Biochemist: The target is a peptidylprolyl isomerase: MGVHVETIAPGDGRTFPKRGQTCVVHYTGMLEDGKKFDSSRDRNKPFKFVMGKQEVIRGWEEGVAQMSVGQRAKMTISPDYAYGSTGHPGIIPPNATLIFDVELMKLE

The starting nanobody, numbered sequentially along its chain, is: QVQLVESGGGSVQAGGSLRLSCVASGDTSNTQILGWFRQAPGKEREGVAALLRLTGYPYYADSVKGRFTVSLDNAKNTVYLQMNSLKPEDTALYYCAAMDSLLGRVFLASQYDYWGQGTQVTVSA

In silico complex, binder last:
Amino acid sequence: MGVHVETIAPGDGRTFPKRGQTCVVHYTGMLEDGKKFDSSRDRNKPFKFVMGKQEVIRGWEEGVAQMSVGQRAKMTISPDYAYGSTGHPGIIPPNATLIFDVELMKLE
Amino acid sequence: QVQLVESGGGSVQAGGSLRLSCVASGDTSNTQILGWFRQAPGKEREGVAALLRLTGYPYYADSVKGRFTVSLDNAKNTVYLQMNSLKPEDTALYYCAAMDSLLGRVFLASQYDYWGQGTQVTVSA
Repeated sequence: MGVHVETIAPGDGRTFPKRGQTCVVHYTGMLEDGKKFDSSRDRNKPFKFVMGKQEVIRGWEEGVAQMSVGQRAKMTISPDYAYGSTGHPGIIPPNATLIFDVELMKLE
Repeated sequence: QVQLVESGGGSVQAGGSLRLSCVASGDTSNTQILGWFRQAPGKEREGVAALLRLTGYPYYADSVKGRFTVSLDNAKNTVYLQMNSLKPEDTALYYCAAMDSLLGRVFLASQYDYWGQGTQVTVSA
């Protein structure tokens, strides 16, 4: 299962993240019922992480790697590729499937 | 911007206790995870304890589990680290940190957006 990536808006189709590159994204994270738990857009501040350095959950590393610059996608991530049985108690329940609306703004 | 100021460090004998405080000021509305890190001389900075700001749920490194307690007083914007049964290996500069995103790993220092200047804890045998 892992991560499923469904395009909302296409990217350039040729510029994909490589290991060691910084991915600059906007995202909104939701539980399966649509409840928002986190959003970089609410902070007016893009989120950054380095691809291949395990800085984020596995579903993000594998999912964003499939996206080209400019792409906006819905990523559906199974619990074992997200926060597993621990979750973030009170915010992300145990064994939660997560849905992310992610836009890959640029690579640095 | 968020400013973090630690206090409460000092010297204590093994078996003793200390309570660290971290006062947060500025626009803290976006911070979601509050953490304590430490760095001993010649070692890399390591995560010690953290909590979810919304719920107060704590996370602990294995080396401090059962001895340290992290807590939050929302009214004072203050994070505490109660350190009991202190050991010489707990000697380090202790940092308070805050992270905006829930996506980062709780004890991965590179994911924290804001840092204090640190408070020294020294535990003698």

Structural biologist: All structures and binding effects discussed here are computed predictions rather than measurements.

Biochemist: What does Arg105Asn do in the binder's CDR3?

Structural biologist: Predicted binding is essentially unchanged. Arginine only grazes the target's Gln54 and Glu55, while asparagine makes a backbone-to-backbone hydrogen bond with Glu55. That brings no clear benefit, so the starting design remains the reference for comparison.

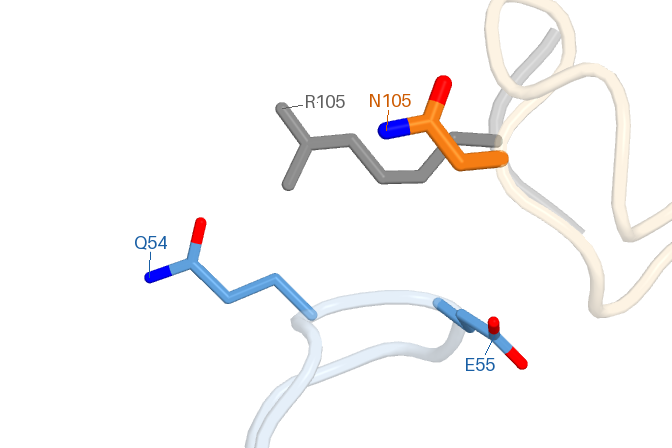
Arg105Asn beside Gln54 and Glu55, with the old side chain in gray, the new one in orange and target residues in blue. The close-ups each come from a single predicted structure, whose polar contacts are dashed; the text follows the consensus of the predictions, so the two can differ.

Biochemist: And Gln111Met, also in CDR3?

Structural biologist: It is expected to enhance affinity and becomes the reference. Glutamine lies against the target's Phe47 and hydrogen-bonds to Glu55; methionine touches both without that bond. A nonpolar chain probably suits the aromatic surface better. Elsewhere, the binder's Arg105 gains a backbone bond with Glu55, while its Leu52 loses contact with Pro89.

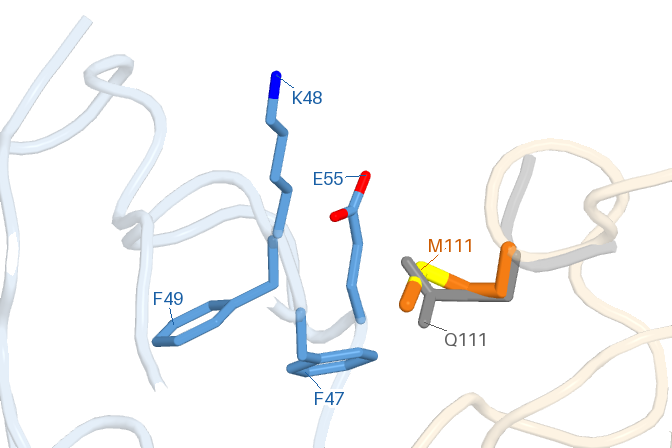
Gln111Met with the target's Phe47, Lys48, Phe49 and Glu55.

Biochemist: How does Leu103Tyr in CDR3 fare?

Structural biologist: Predicted binding is far weaker, so leucine stays. It sits in an aromatic pocket formed by the target's Tyr27, Phe47, Trp60 and Phe100. With tyrosine, the binder cannot be placed reliably, which suggests the ring and its hydroxyl do not fit.

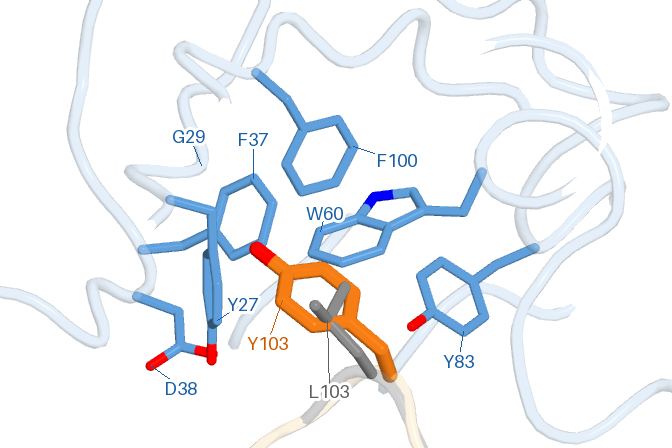
Leu103Tyr among target residues including Tyr27, Trp60 and Phe100.

Biochemist: What about Asp113Glu, further along CDR3?

Structural biologist: Expected affinity holds steady. Either acid forms a salt bridge with the target's Lys45. The binder's Tyr114 adds a hydrogen bond to that lysine, to no evident advantage, and the reference keeps aspartate.

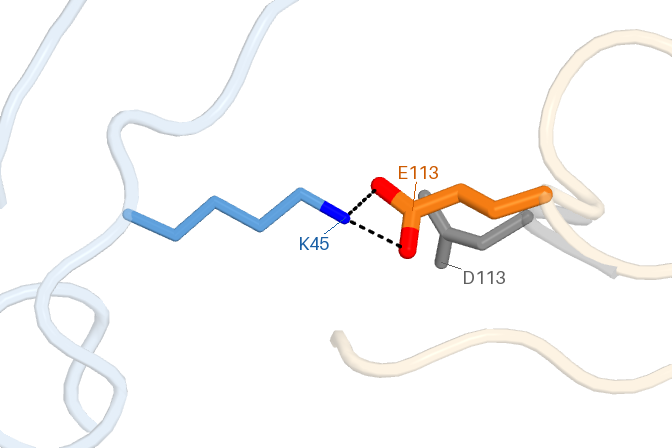
Asp113Glu next to the target's Lys45.

Biochemist: What happens with Leu52Arg in CDR2?

Structural biologist: This is expected to reduce affinity sharply and is dropped. Leucine rests against His88 and Ile91 in a target loop. Arginine reaches only Ile91, and the binder's Leu102 loses its own contact with that residue. A long, charged chain seems to disturb this close fit.

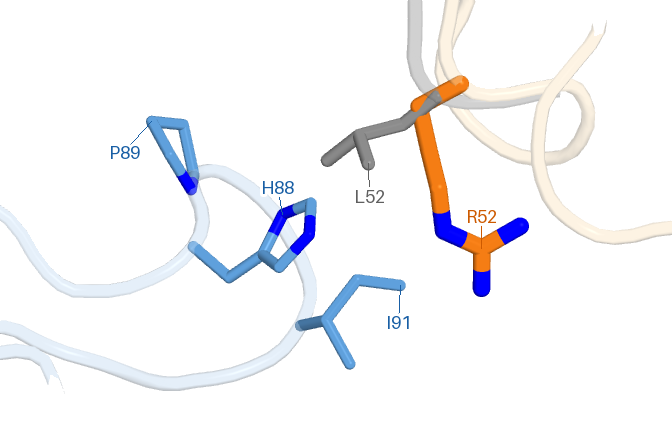
Leu52Arg by the target's His88, Pro89 and Ile91.

Biochemist: And the candidate with Leu103Val?

Structural biologist: Predicted binding is stronger, and valine joins Met111 in the reference. It touches the same target residues as leucine, Tyr27, Phe47, Trp60 and Phe100, although the binder's Ser101 loses its hydrogen bond to Tyr27. Taken with tyrosine's result, this suggests the pocket prefers a compact hydrophobic group.

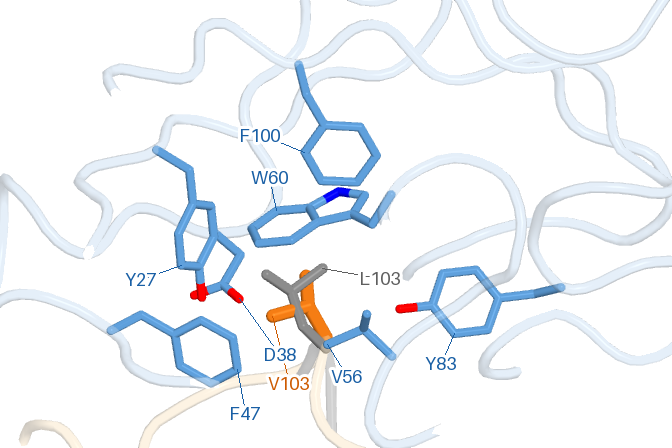
Leu103Val among target residues including Tyr27, Phe47, Trp60 and Phe100.

Biochemist: Next door, what does Leu102Phe do?

Structural biologist: It weakens predicted binding, so leucine is retained. Both side chains meet the target's Phe37, Asp38, His88 and Ile91, with backbone hydrogen bonds to Asp38, Tyr83 and His88. The binder's Gln32 loses its bond to Asp38. The ring may crowd the site, but the contacts do not settle the cause.

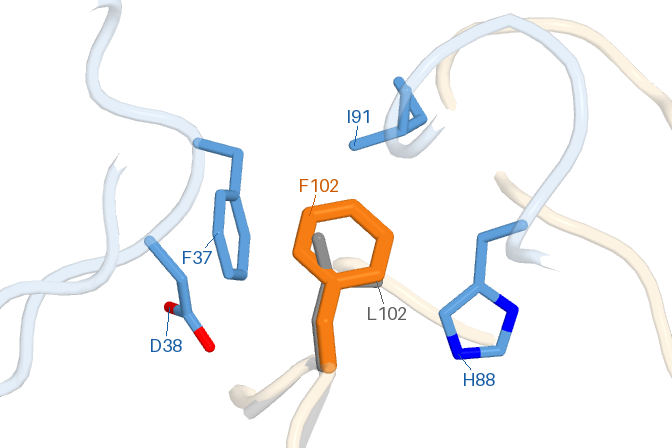
Leu102Phe with the target's Phe37, Asp38, His88 and Ile91.

Biochemist: How about Tyr114Phe at the end of CDR3?

Structural biologist: Predicted binding is much the same. Tyrosine just brushes the target's Lys45, and phenylalanine makes no lasting contact. The hydroxyl appears to matter little, and the reference is unchanged.

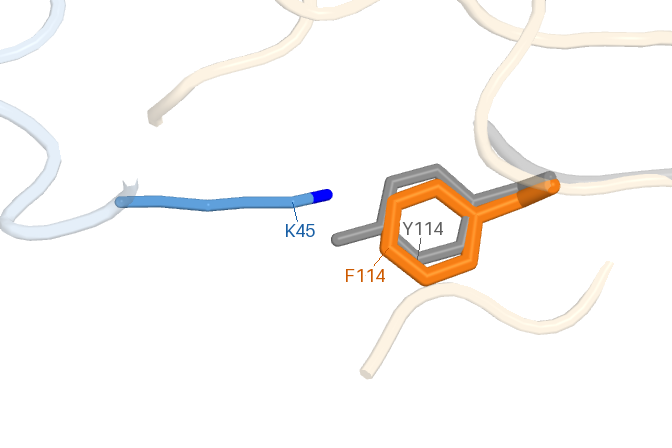
Tyr114Phe near the target's Lys45.

Biochemist: What does Arg105Asn do now that Val103 and Met111 are present?

Structural biologist: Here it is expected to enhance affinity, and it enters the reference. Asparagine keeps arginine's contact and backbone bond with the target's Glu55 and adds a hydrogen bond to the backbone of Gln54. The binder's Leu102 loses its bond to Tyr83. The Gln54 bond, absent in the earlier candidate, may explain the difference: a substitution's value can depend on its surroundings.

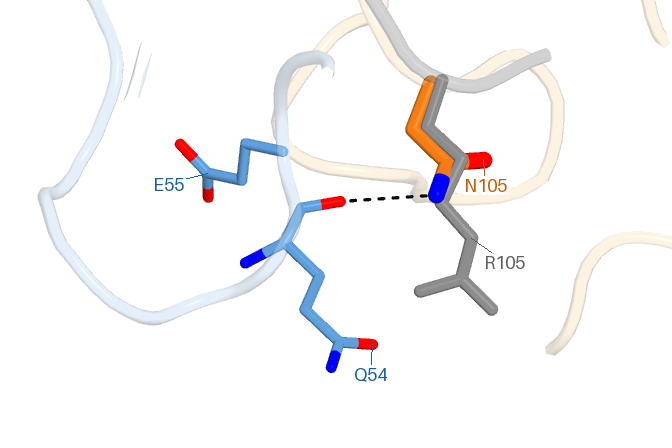
Arg105Asn alongside the target's Gln54 and Glu55.

Biochemist: Moving to CDR1, what about Gln32Lys?

Structural biologist: Expected affinity hardly moves, and glutamine stays. Lysine gives up the hydrogen bond to the target's Asp38 and puts a positive charge near its Arg43. The binder's Leu102 regains its bond to Tyr83, which may compensate.

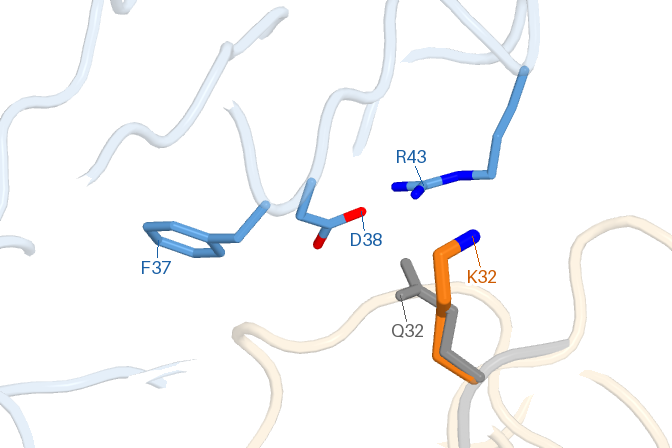
Gln32Lys near the target's Phe37, Asp38 and Arg43.

Biochemist: And Leu102Arg in CDR3?

Structural biologist: Predicted binding is weaker, so it is not kept. Arginine hydrogen-bonds to the backbone of the target's Phe37, and the backbone bond to Tyr83 returns, but leucine's packing against Phe37 and His88 disappears. So does the bond from the binder's Gln32 to Asp38. As with phenylalanine, a larger side chain seems to fit less well.

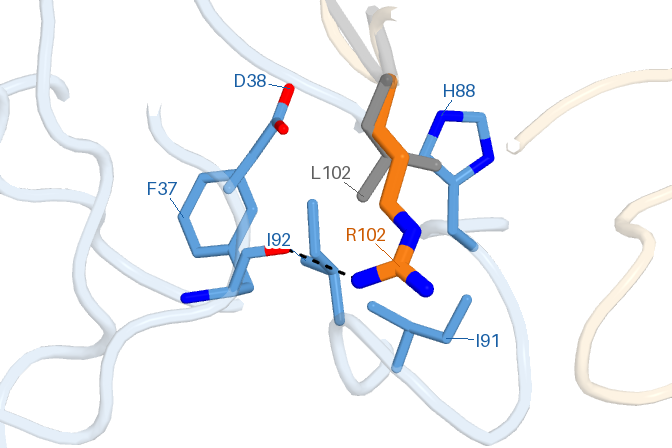
Leu102Arg with target residues including Phe37, Asp38, His88 and Ile91.

Biochemist: What comes of Leu54Phe in CDR2?

Structural biologist: There is no real change in predicted binding, and the reference stands. Leucine leans on the target's Ile91, whereas phenylalanine finds no consistent partner. The binder's Thr55 picks up contact with Ile91, perhaps filling in.

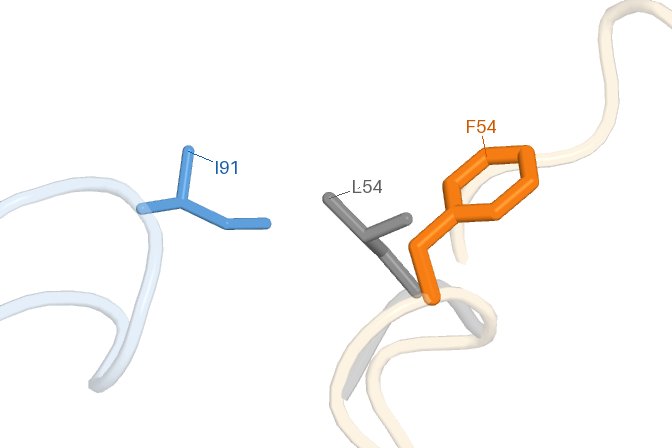
Leu54Phe near the target's Ile91.

Biochemist: And Leu52Tyr in the same loop?

Structural biologist: Affinity is expected to fall, so Leu52 remains. Tyrosine trades leucine's contact with the target's His88 for one with Ile91. In the binder, Leu54 leaves Ile91, Thr55 loses its hydrogen bond to the Pro89 backbone, and Leu102 loses its backbone bond to His88. Like arginine, tyrosine probably brings too much bulk for its neighbors to stay seated.

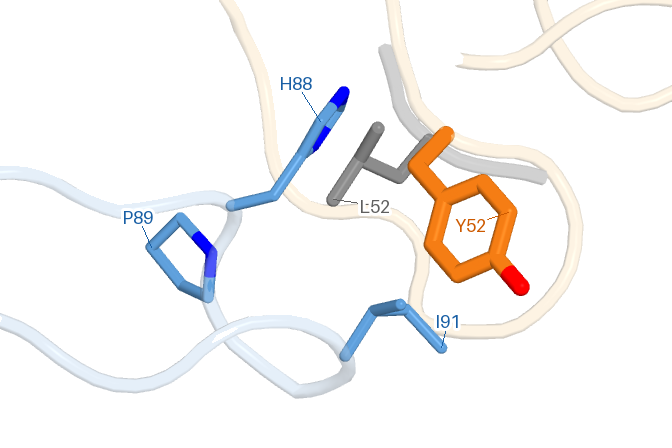
Leu52Tyr by the target's His88, Pro89 and Ile91.

Biochemist: What does Asp113Asn do in CDR3?

Structural biologist: Predicted binding stays level, and the substitution is not adopted. The salt bridge with the target's Lys45 fades to a marginal contact, while the binder's Leu102 recovers its bond to Tyr83. Since aspartate, glutamate and asparagine fare alike, this charge looks dispensable.

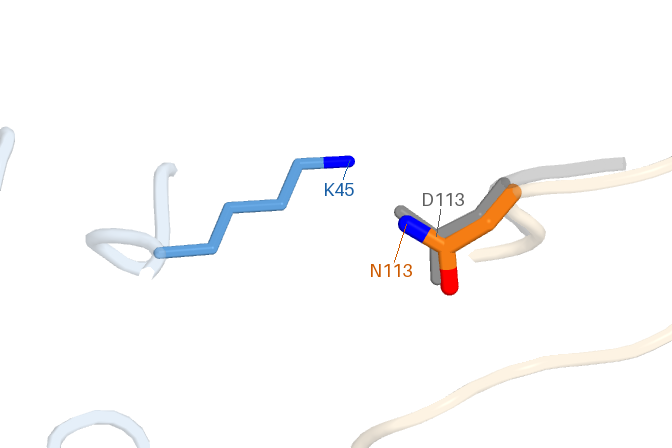
Asp113Asn next to the target's Lys45.

Biochemist: How does Asn30Lys in CDR1 compare?

Structural biologist: It leaves expected affinity about where it is. Lysine lies against the target's Arg43 as asparagine does, despite their like charges, and the bond from the binder's Leu102 to Tyr83 reappears. The reference keeps asparagine.

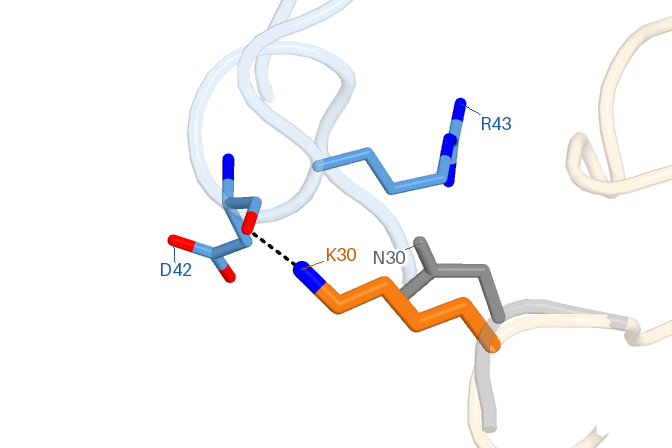
Asn30Lys by the target's Asp42 and Arg43.

Biochemist: And Asn30Tyr?

Structural biologist: Predicted binding is again similar, so Asn30 stays. Tyrosine keeps the contact with the target's Arg43, extends to Asp42 and hydrogen-bonds to its backbone. The position seems permissive, and extra contacts there earn no clear gain.

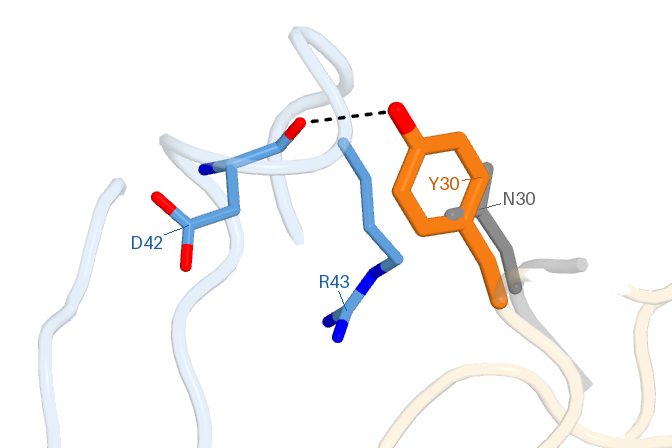
Asn30Tyr by the target's Asp42 and Arg43.

Biochemist: Which design comes out best overall?

Structural biologist: The one carrying Leu103Val/Arg105Asn/Gln111Met. Its predicted binding is far stronger than the starting nanobody's, and its interface is modelled with confidence.

Its sequence is: QVQLVESGGGSVQAGGSLRLSCVASGDTSNTQILGWFRQAPGKEREGVAALLRLTGYPYYADSVKGRFTVSLDNAKNTVYLQMNSLKPEDTALYYCAAMDSLVGNVFLASMYDYWGQGTQVTVSA

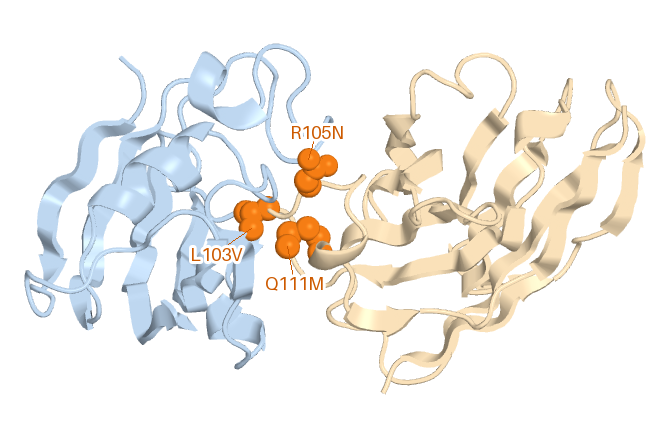
The final complex, with the target in pale blue, the binder in pale orange and the side chains that differ from the start as orange spheres.

Biochemist: So what does this target want from a binder?

Structural biologist: The predictions favor well-fitted hydrophobic side chains, mainly in CDR3. Binder position 103 does best with compact valine in the pocket of Tyr27, Phe47, Trp60 and Phe100. Position 102 suits leucine against Phe37, Asp38, His88 and Ile91, supported by CDR2's Leu52 at His88. Position 111 favors methionine, which in the final design spans Phe47, Phe49 and Glu55. With Val103 and Met111 in place, short, polar asparagine at 105 is preferred, bonding to the backbone of the target's Gln54 and Glu55.

The substitutions to avoid, on these predictions, are the bulkier ones at the core: tyrosine at 103, phenylalanine or arginine at 102, and arginine or tyrosine at 52. Binder positions 30, 32, 54, 113 and 114 tolerate the changes tried, but none of those is expected to enhance affinity.